# Substitutions in a minibinder against a DUF6378 domain-containing protein

The target is a DUF6378 domain-containing protein.

Target sequence: MTKADKLEISTVLQERSSRYGKFSTHARLAQRLKIVMRGGNSWSRMSDVQQEALEMIAHKIARILNGDPNYDDSWIDIAGYAQLVADELSRKARKLQTTSDELSGAGELE

Starting binder sequence: SSASAADDDADDADDADIDEGVNTELLSDDELELRIYLIFRRGAKKALKDAKEMKKKEPEMAEEWSAVINYYRQQIPKYKDKINALKAKIAQ

Predicted structure:
Amino acid sequence: MTKADKLEISTVLQERSSRYGKFSTHARLAQRLKIVMRGGNSWSRMSDVQQEALEMIAHKIARILNGDPNYDDSWIDIAGYAQLVADELSRKARKLQTTSDELSGAGELE
Amino acid sequence: SSASAADDDADDADDADIDEGVNTELLSDDELELRIYLIFRRGAKKALKDAKEMKKKEPEMAEEWSAVINYYRQQIPKYKDKINALKAKIAQ
Repeated sequence: MTKADKLEISTVLQERSSRYGKFSTHARLAQRLKIVMRGGNSWSRMSDVQQEALEMIAHKIARILNGDPNYDDSWIDIAGYAQLVADELSRKARKLQTTSDELSGAGELE
Repeated sequence: SSASAADDDADDADDADIDEGVNTELLSDDELELRIYLIFRRGAKKALKDAKEMKKKEPEMAEEWSAVINYYRQQIPKYKDKINALKAKIAQ
């Protein structure tokens, strides 16, 4: 088998894989991403909001990879879901700080 | 139920109630969580609509698009139940 024959066979296999990979839809890619994410060490101790946001993000990633990557709605949606979680975590951190300040400061105001 | 899944378009009034300009710092914890699940349900409804359109456009991929449709059909009622529970808790 010549080098040209090996390259031609590789090109055909790449086209078959690319065709099935591109037509392997949003759902298959999202399912694979979710399996990987659920295997993360922190997954089972994350909040419902964190888990749901990541699953929505996984579907948007799969949409980008299986479609036009220049379509910005999916990128905007990823940022939106990430911001929802970031805002919730920032609120939690501020509430813990406010409680600590109240225990320290309220006892000292006279 | 199947009837709840068939009524997902009937919840458009709740989706319109999402105030994009609200200062989330002023919301209670339950109000913030309600807002989050309203946004999740709105996103799932959009994704369901898009998947139904893609199933028509790509009939050779109909089985795969049906899996996407089924996923969001399962998620939307879960978000609706959470939304209803949070509304009831806030109303107390």

All structures and binding outcomes here are computational predictions, and none comes from an assay.

Variant 1. D29Y replaces an aspartate in the binder's helix 2 that forms salt bridges with target R91 and K95. With D29Y, the binder is predicted to hold the target less firmly, so the starting design remains the current lead. No reliable bound structure emerges. A neutral tyrosine probably cannot replace a negative charge between these basic side chains.

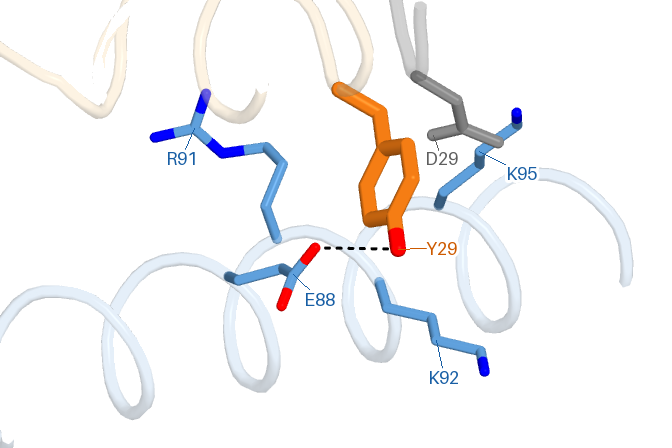
D29Y near target R91 and K95, with the old side chain in gray, the new one in orange and target residues in blue. These views use one predicted model apiece and draw its polar contacts as dashes; a bond that most other predictions lack is treated as absent in the text.

Variant 2. I36A+Q75K alters binder I36 in helix 2, which packs against target V49 and E88, and binder Q75 in helix 3, which grazes target E52. The short version: likely much better binding, and this becomes the current lead. A36 sits against target V49 and L84, while K75 forms salt bridges with target E52 and E55. Binder K46 and D50 also pair with target D77 and R63. Both a closer fit and charge complementarity may contribute.

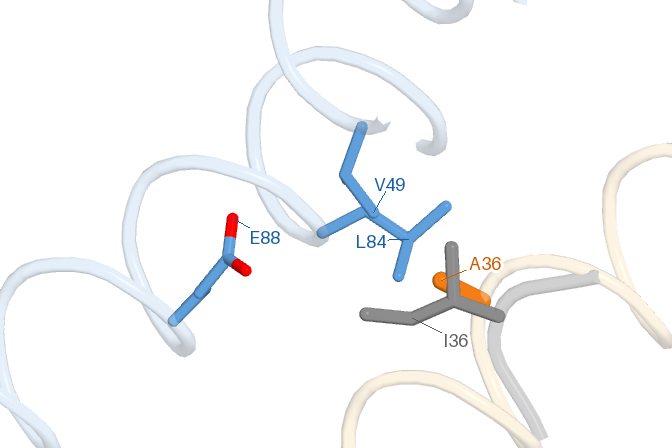
I36A with target V49, L84 and E88.

Variant 3. A36K+K46N changes the binder alanine beside target V49 and L84 and the helix 2 lysine paired with target D77. The change is predicted to hurt binding badly and is dropped. The complex can no longer be modelled with confidence. Crowding a charge against hydrophobic residues and removing a salt bridge are both plausible causes.

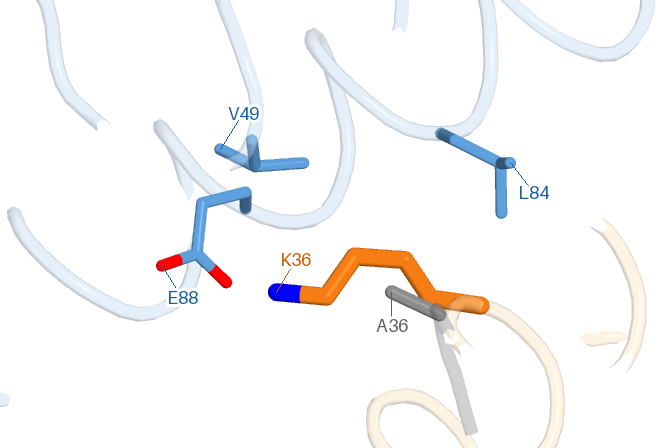
A36K with target V49, L84 and E88.

Variant 4. E25I+Y72L replaces a binder loop glutamate, salt-bridged to target R94, and a helix 3 tyrosine resting on target M56 and H59. In the model, this variant seems to bind less strongly than the current lead and is set aside. I25 still touches target R94 but cannot pair with its charge, and L72 only brushes target H59. Either loss could be responsible.

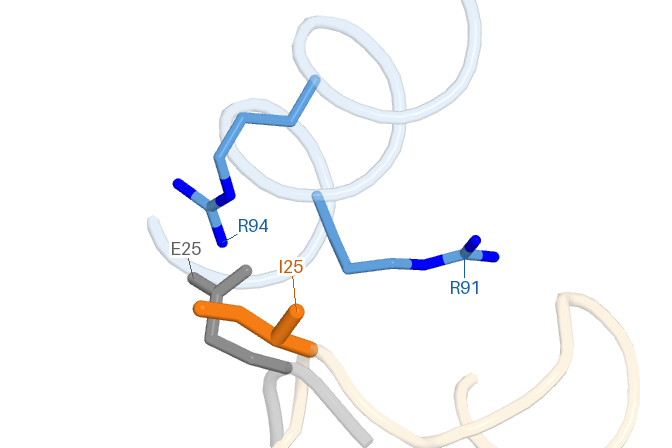
E25I with target R91 and R94.

Variant 5. Y37F+A67V alters two lightly engaged binder residues: Y37 in helix 2 skims target D48 and V49, and A67 in helix 3 skims target A27. The predicted outcome against the current lead is a wash, so neither is kept. F37 packs against target D48 and E52, and V67 just reaches target Q31. Nonpolar contact with such polar residues may be worth little.

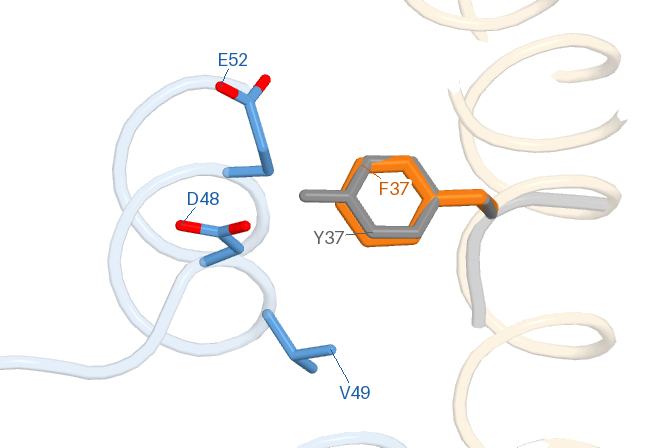
Y37F with target D48, V49 and E52.

Variant 6. M61E changes a methionine in the loop between binder helices 2 and 3 that has no lasting contact with the target. Here is the call: predicted binding is down, and M61 stays. E61 makes no lasting contact either, so the contacts leave this result unexplained.

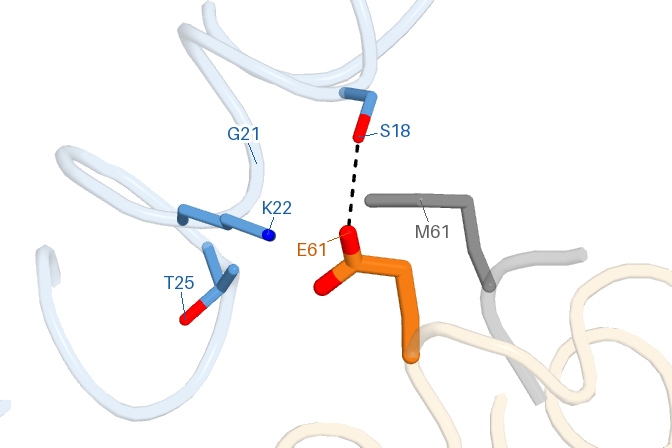
M61E with target S18, G21, K22 and T25.

Variant 7. Y37H+K75R replaces the binder tyrosine at the edge of target D48 and V49 and the lysine bridging target E52 and E55. With this pair, the binder is expected to hold the target less firmly, and the current lead stands. H37 grazes target V49, R75 pairs only with target E52, and binder D50 loses its bridge to target R63. Weaker charge pairing is a possible cause, though the histidine may share the blame.

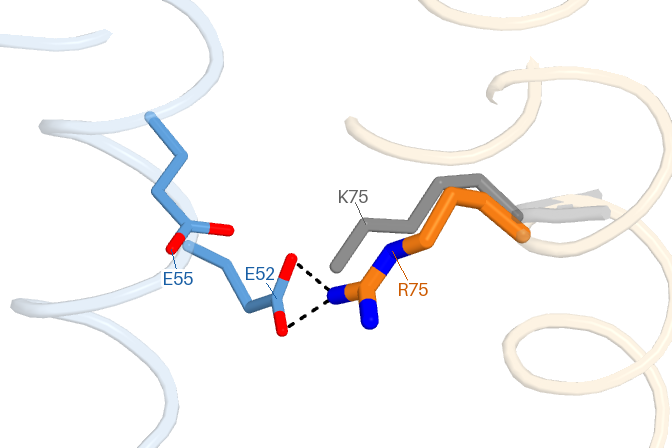
K75R with target E52 and E55.

Variant 8. E33K+A36I reverses the charge of binder E33, which lies in helix 2 near the likewise negative target D48, and restores isoleucine beside target V49 and L84. The short version: likely much worse binding, and both are discarded. K33 and I36 each touch target V49, but position 36 loses target L84. Binder K82 gains a salt bridge with target D48, evidently without compensating. The added bulk may unseat helix 2, although neither substitution is isolated.

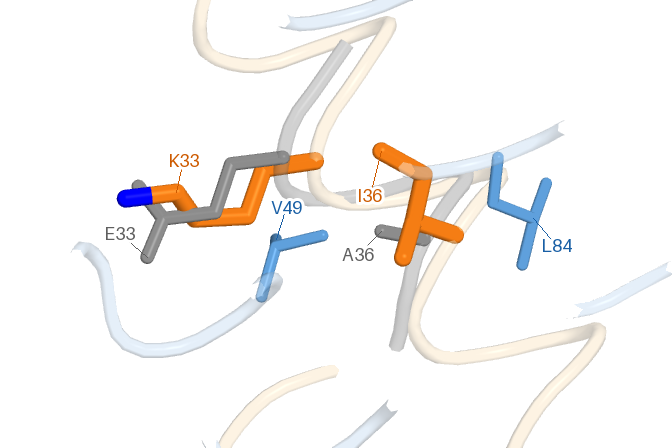
A36I and E33K with target V49 and L84.

Variant 9. A67L enlarges the binder alanine that lightly touches target A27. The change is predicted to be neutral for binding and is not adopted. L67 now packs against target A27, while binder D29 loses its bridge to target K95. Together with variant 5, this suggests that position 67 tolerates larger hydrophobic residues without profiting from them.

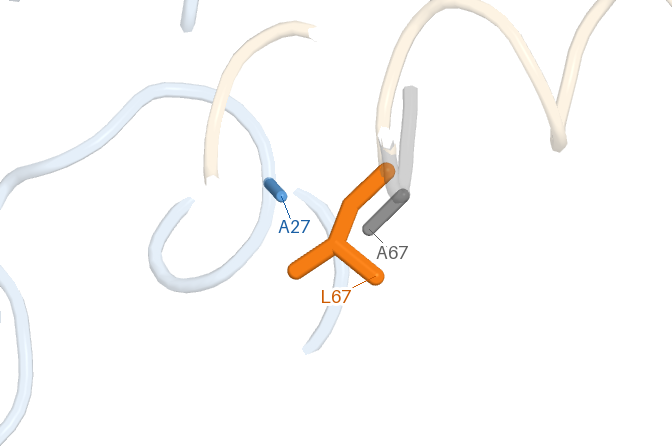
A67L with target A27.

Variant 10. L32F+Y72T alters binder L32 in helix 2, which lies against target E88 and R91, and binder Y72, which covers target M56 and H59. This variant seems, by prediction, to bind more strongly and becomes the current lead. F32 spreads across target L84, D87, E88 and R91, whereas T72 has no persistent contact. In the binder loop, T24, E25 and S28 gain hydrogen bonds to target D87, S90 and R91, respectively, the last through backbone. The broad ring may help seat this loop, but the pair alone cannot assign credit.

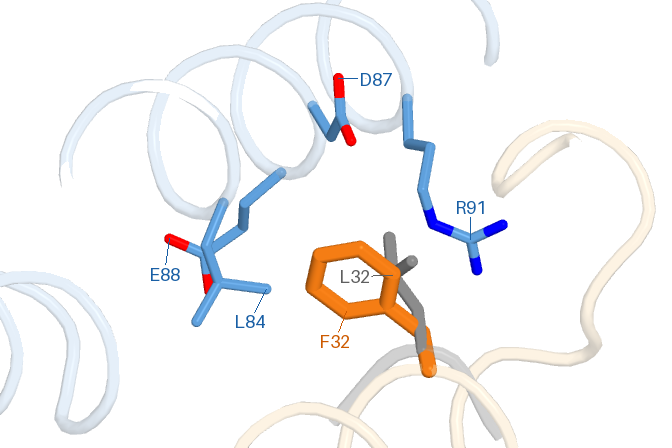
L32F with target L84, D87, E88 and R91.

Variant 11. F32L+Y71W removes the binder ring from target L84, D87, E88 and R91 and enlarges binder Y71 in helix 3, which leans on target K34. The computed outcome is a loss, so the current lead is unchanged. W71 reaches target K34, M56 and H59, but L32 retains only target R91, and the loop's hydrogen bonds from binder E25 and S28 disappear. The losses around position 32 may outweigh the added contact at 71.

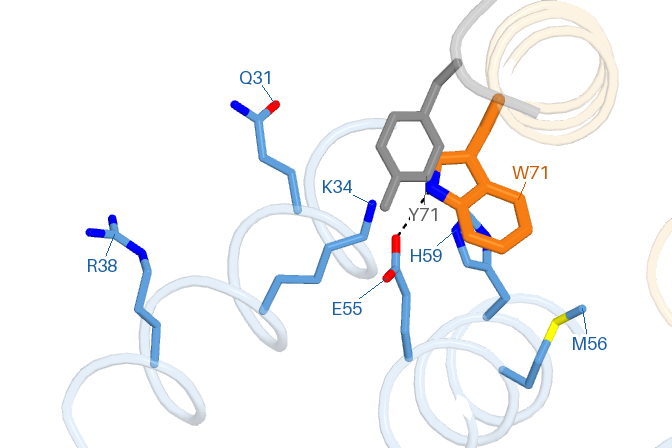
Y71W with target residues including K34, M56 and H59.

Variant 12. E25D+F32V shortens binder E25, which engages target S90, R91 and R94, and shrinks binder F32 over target L84, D87, E88 and R91. The call: predicted binding is down, and neither carries forward. D25 keeps only the salt bridge to target R94, V32 touches only target R91, and binder T24 and S28 lose hydrogen bonds. Both side chains probably lack the necessary reach.

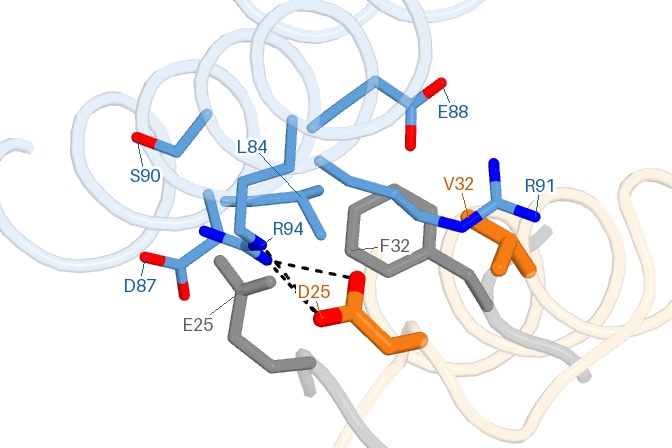
F32V and E25D with target L84, D87, E88, S90, R91 and R94.

Variant 13. A36V adds two methyl groups to the binder alanine, which now contacts target L84. With A36V, the modelled binder holds the target less firmly, so alanine stays. V36 touches target V49 and L84, but binder F32 loses its contact with target L84. A branched side chain here may prop the surfaces apart, consistent with the lysine and isoleucine variants.

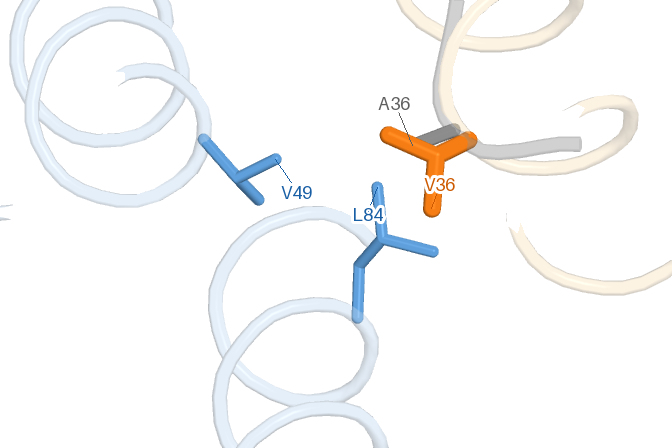
A36V with target V49 and L84.

Variant 14. Y71W alone replaces the binder tyrosine resting on target K34. The short version: likely better binding, giving a new current lead. W71 spans target K34, E55, M56 and H59, and binder W65 and V68 settle against target R63 and H59. The large indole probably covers this patch better than tyrosine does. The result also points to F32L as the liability in variant 11.

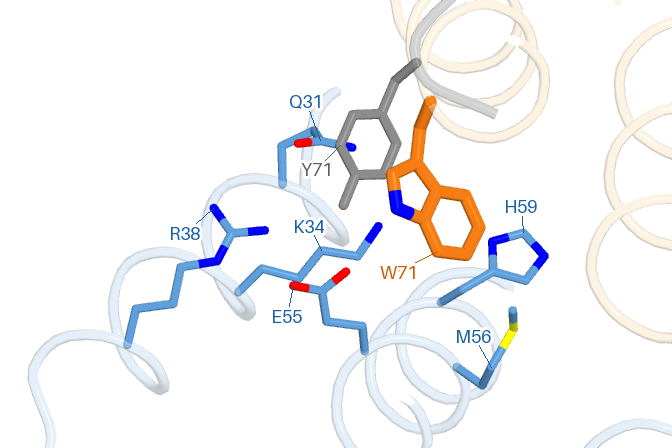
Y71W with target residues including K34, E55, M56 and H59.

Variant 15. K75R alone exchanges the binder lysine paired with target E52 and E55 for arginine. The change is predicted to hurt binding, and lysine is retained. R75 keeps both salt bridges, yet binder W71 loses target E55 and binder A36 loses target V49. Arginine has now fared worse twice, perhaps because its bulkier tip disturbs neighboring interactions.

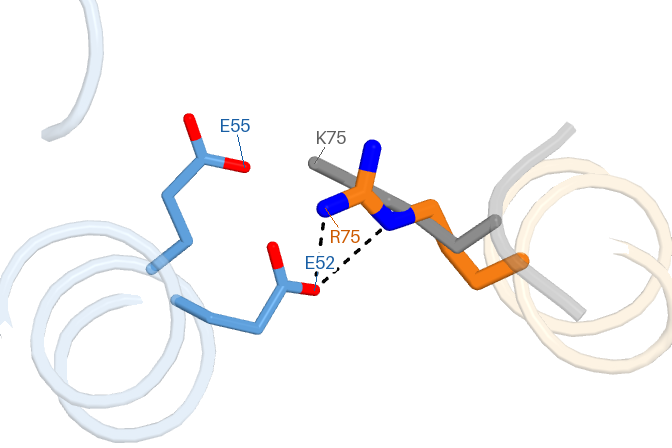
K75R with target E52 and E55.

Variant 16. F32T puts a small polar residue in place of the binder ring covering target L84, D87, E88 and R91. This variant appears in the model to bind far less strongly than the current lead and is dropped. T32 reaches only target R91, and binder T24 loses its hydrogen bond to target D87. Like leucine and valine, threonine probably covers too little of this surface.

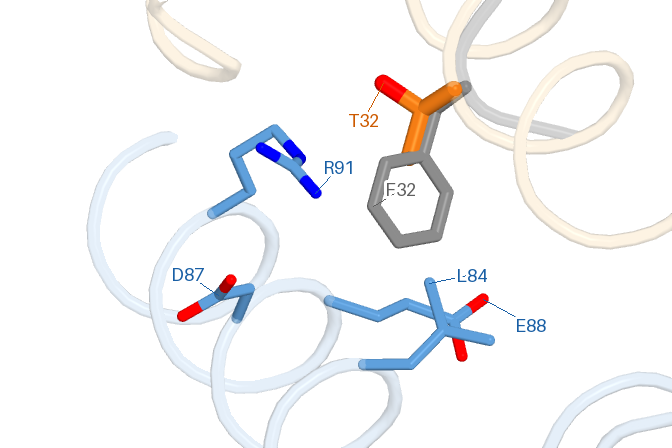
F32T with target L84, D87, E88 and R91.

Variant 17. A47Y+W71F enlarges binder A47 in helix 2, which touches target H59, and shrinks binder W71, which spans target K34, E55, M56 and H59. The predicted outcome is a large loss, and both are rejected. Y47 hydrogen-bonds to target H26 and packs against target H26 and H59, but F71 has no stable contact, and binder W65 and V68 lose their hold on target R63 and H59. Helix 3 may shift because the indole is gone, because the tyrosine crowds it, or both.

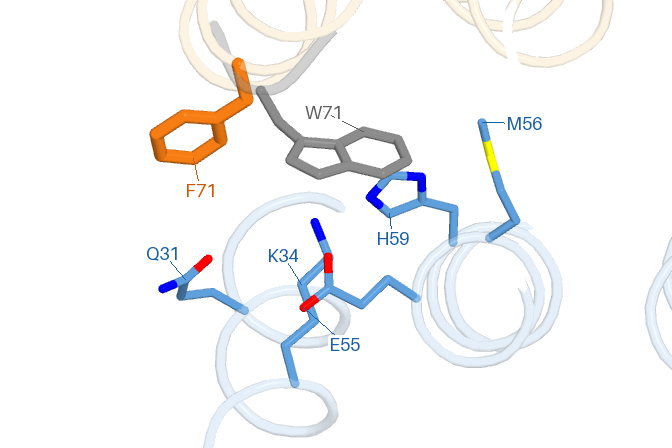
W71F with target Q31, K34, E55, M56 and H59.

Variant 18. M54V+Y79F alters binder M54 in helix 2, which lies against target R63, and binder Y79 in helix 3, which hydrogen-bonds to target E52 and packs against it and target M56. The call: predicted binding is down, and the current lead stands. V54 hardly reaches target R63. F79, lacking the hydroxyl, keeps only its packing against target E52, and binder W71 loses target K34 and E55. Lost reach and the missing hydrogen bond may both matter.

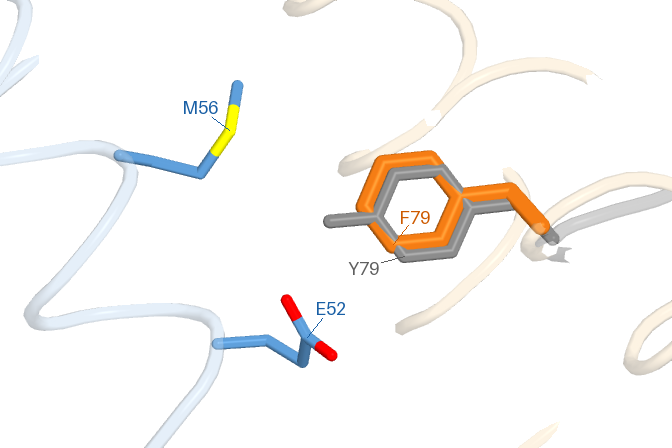
Y79F with target E52 and M56.

The best design overall is variant 14, which carries L32F+I36A+Y71W+Y72T+Q75K. Its interface is modelled with confidence, and it is predicted to bind far better than the starting design.

Final binder sequence: SSASAADDDADDADDADIDEGVNTELLSDDEFELRAYLIFRRGAKKALKDAKEMKKKEPEMAEEWSAVINWTRQKIPKYKDKINALKAKIAQ

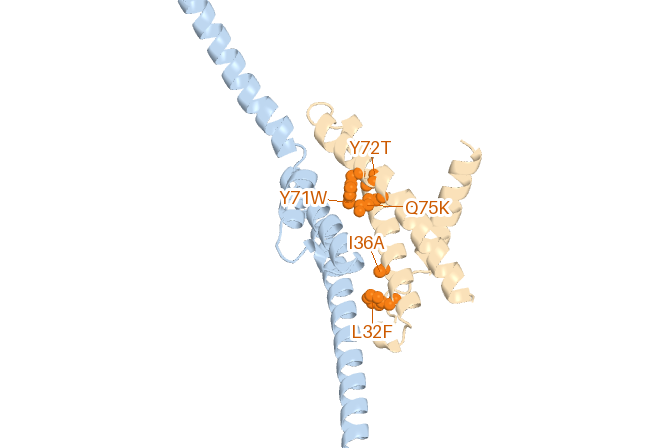
The whole final complex, with the target in pale blue, the binder in pale orange and side chains that differ from the start as orange spheres.

The predictions favor a binder with two large aromatic anchors: phenylalanine at 32, across target L84, D87, E88 and R91, and tryptophan at 71, across target K34, E55, M56 and H59. They favor a small alanine at 36, against target V49 and L84. Binder F40, never varied, also packs broadly in this region.

Around these anchors, the predictions favor complementary charges with the right reach. Binder D29 faces target R91 and K95, binder E25 faces target R94, and binder K75 faces target E52 and E55. Binder K46, M54 and Y79 are also worth keeping, although, like E25, they are tested only in pairs.

The predictions argue against shrinking either anchor, adding bulk at 36, replacing the acid at 29 with tyrosine, or placing arginine at 75 or glutamate at 61. Extra hydrophobic bulk at 67 brings no predicted benefit, and a new contact is a poor trade when it displaces the anchors.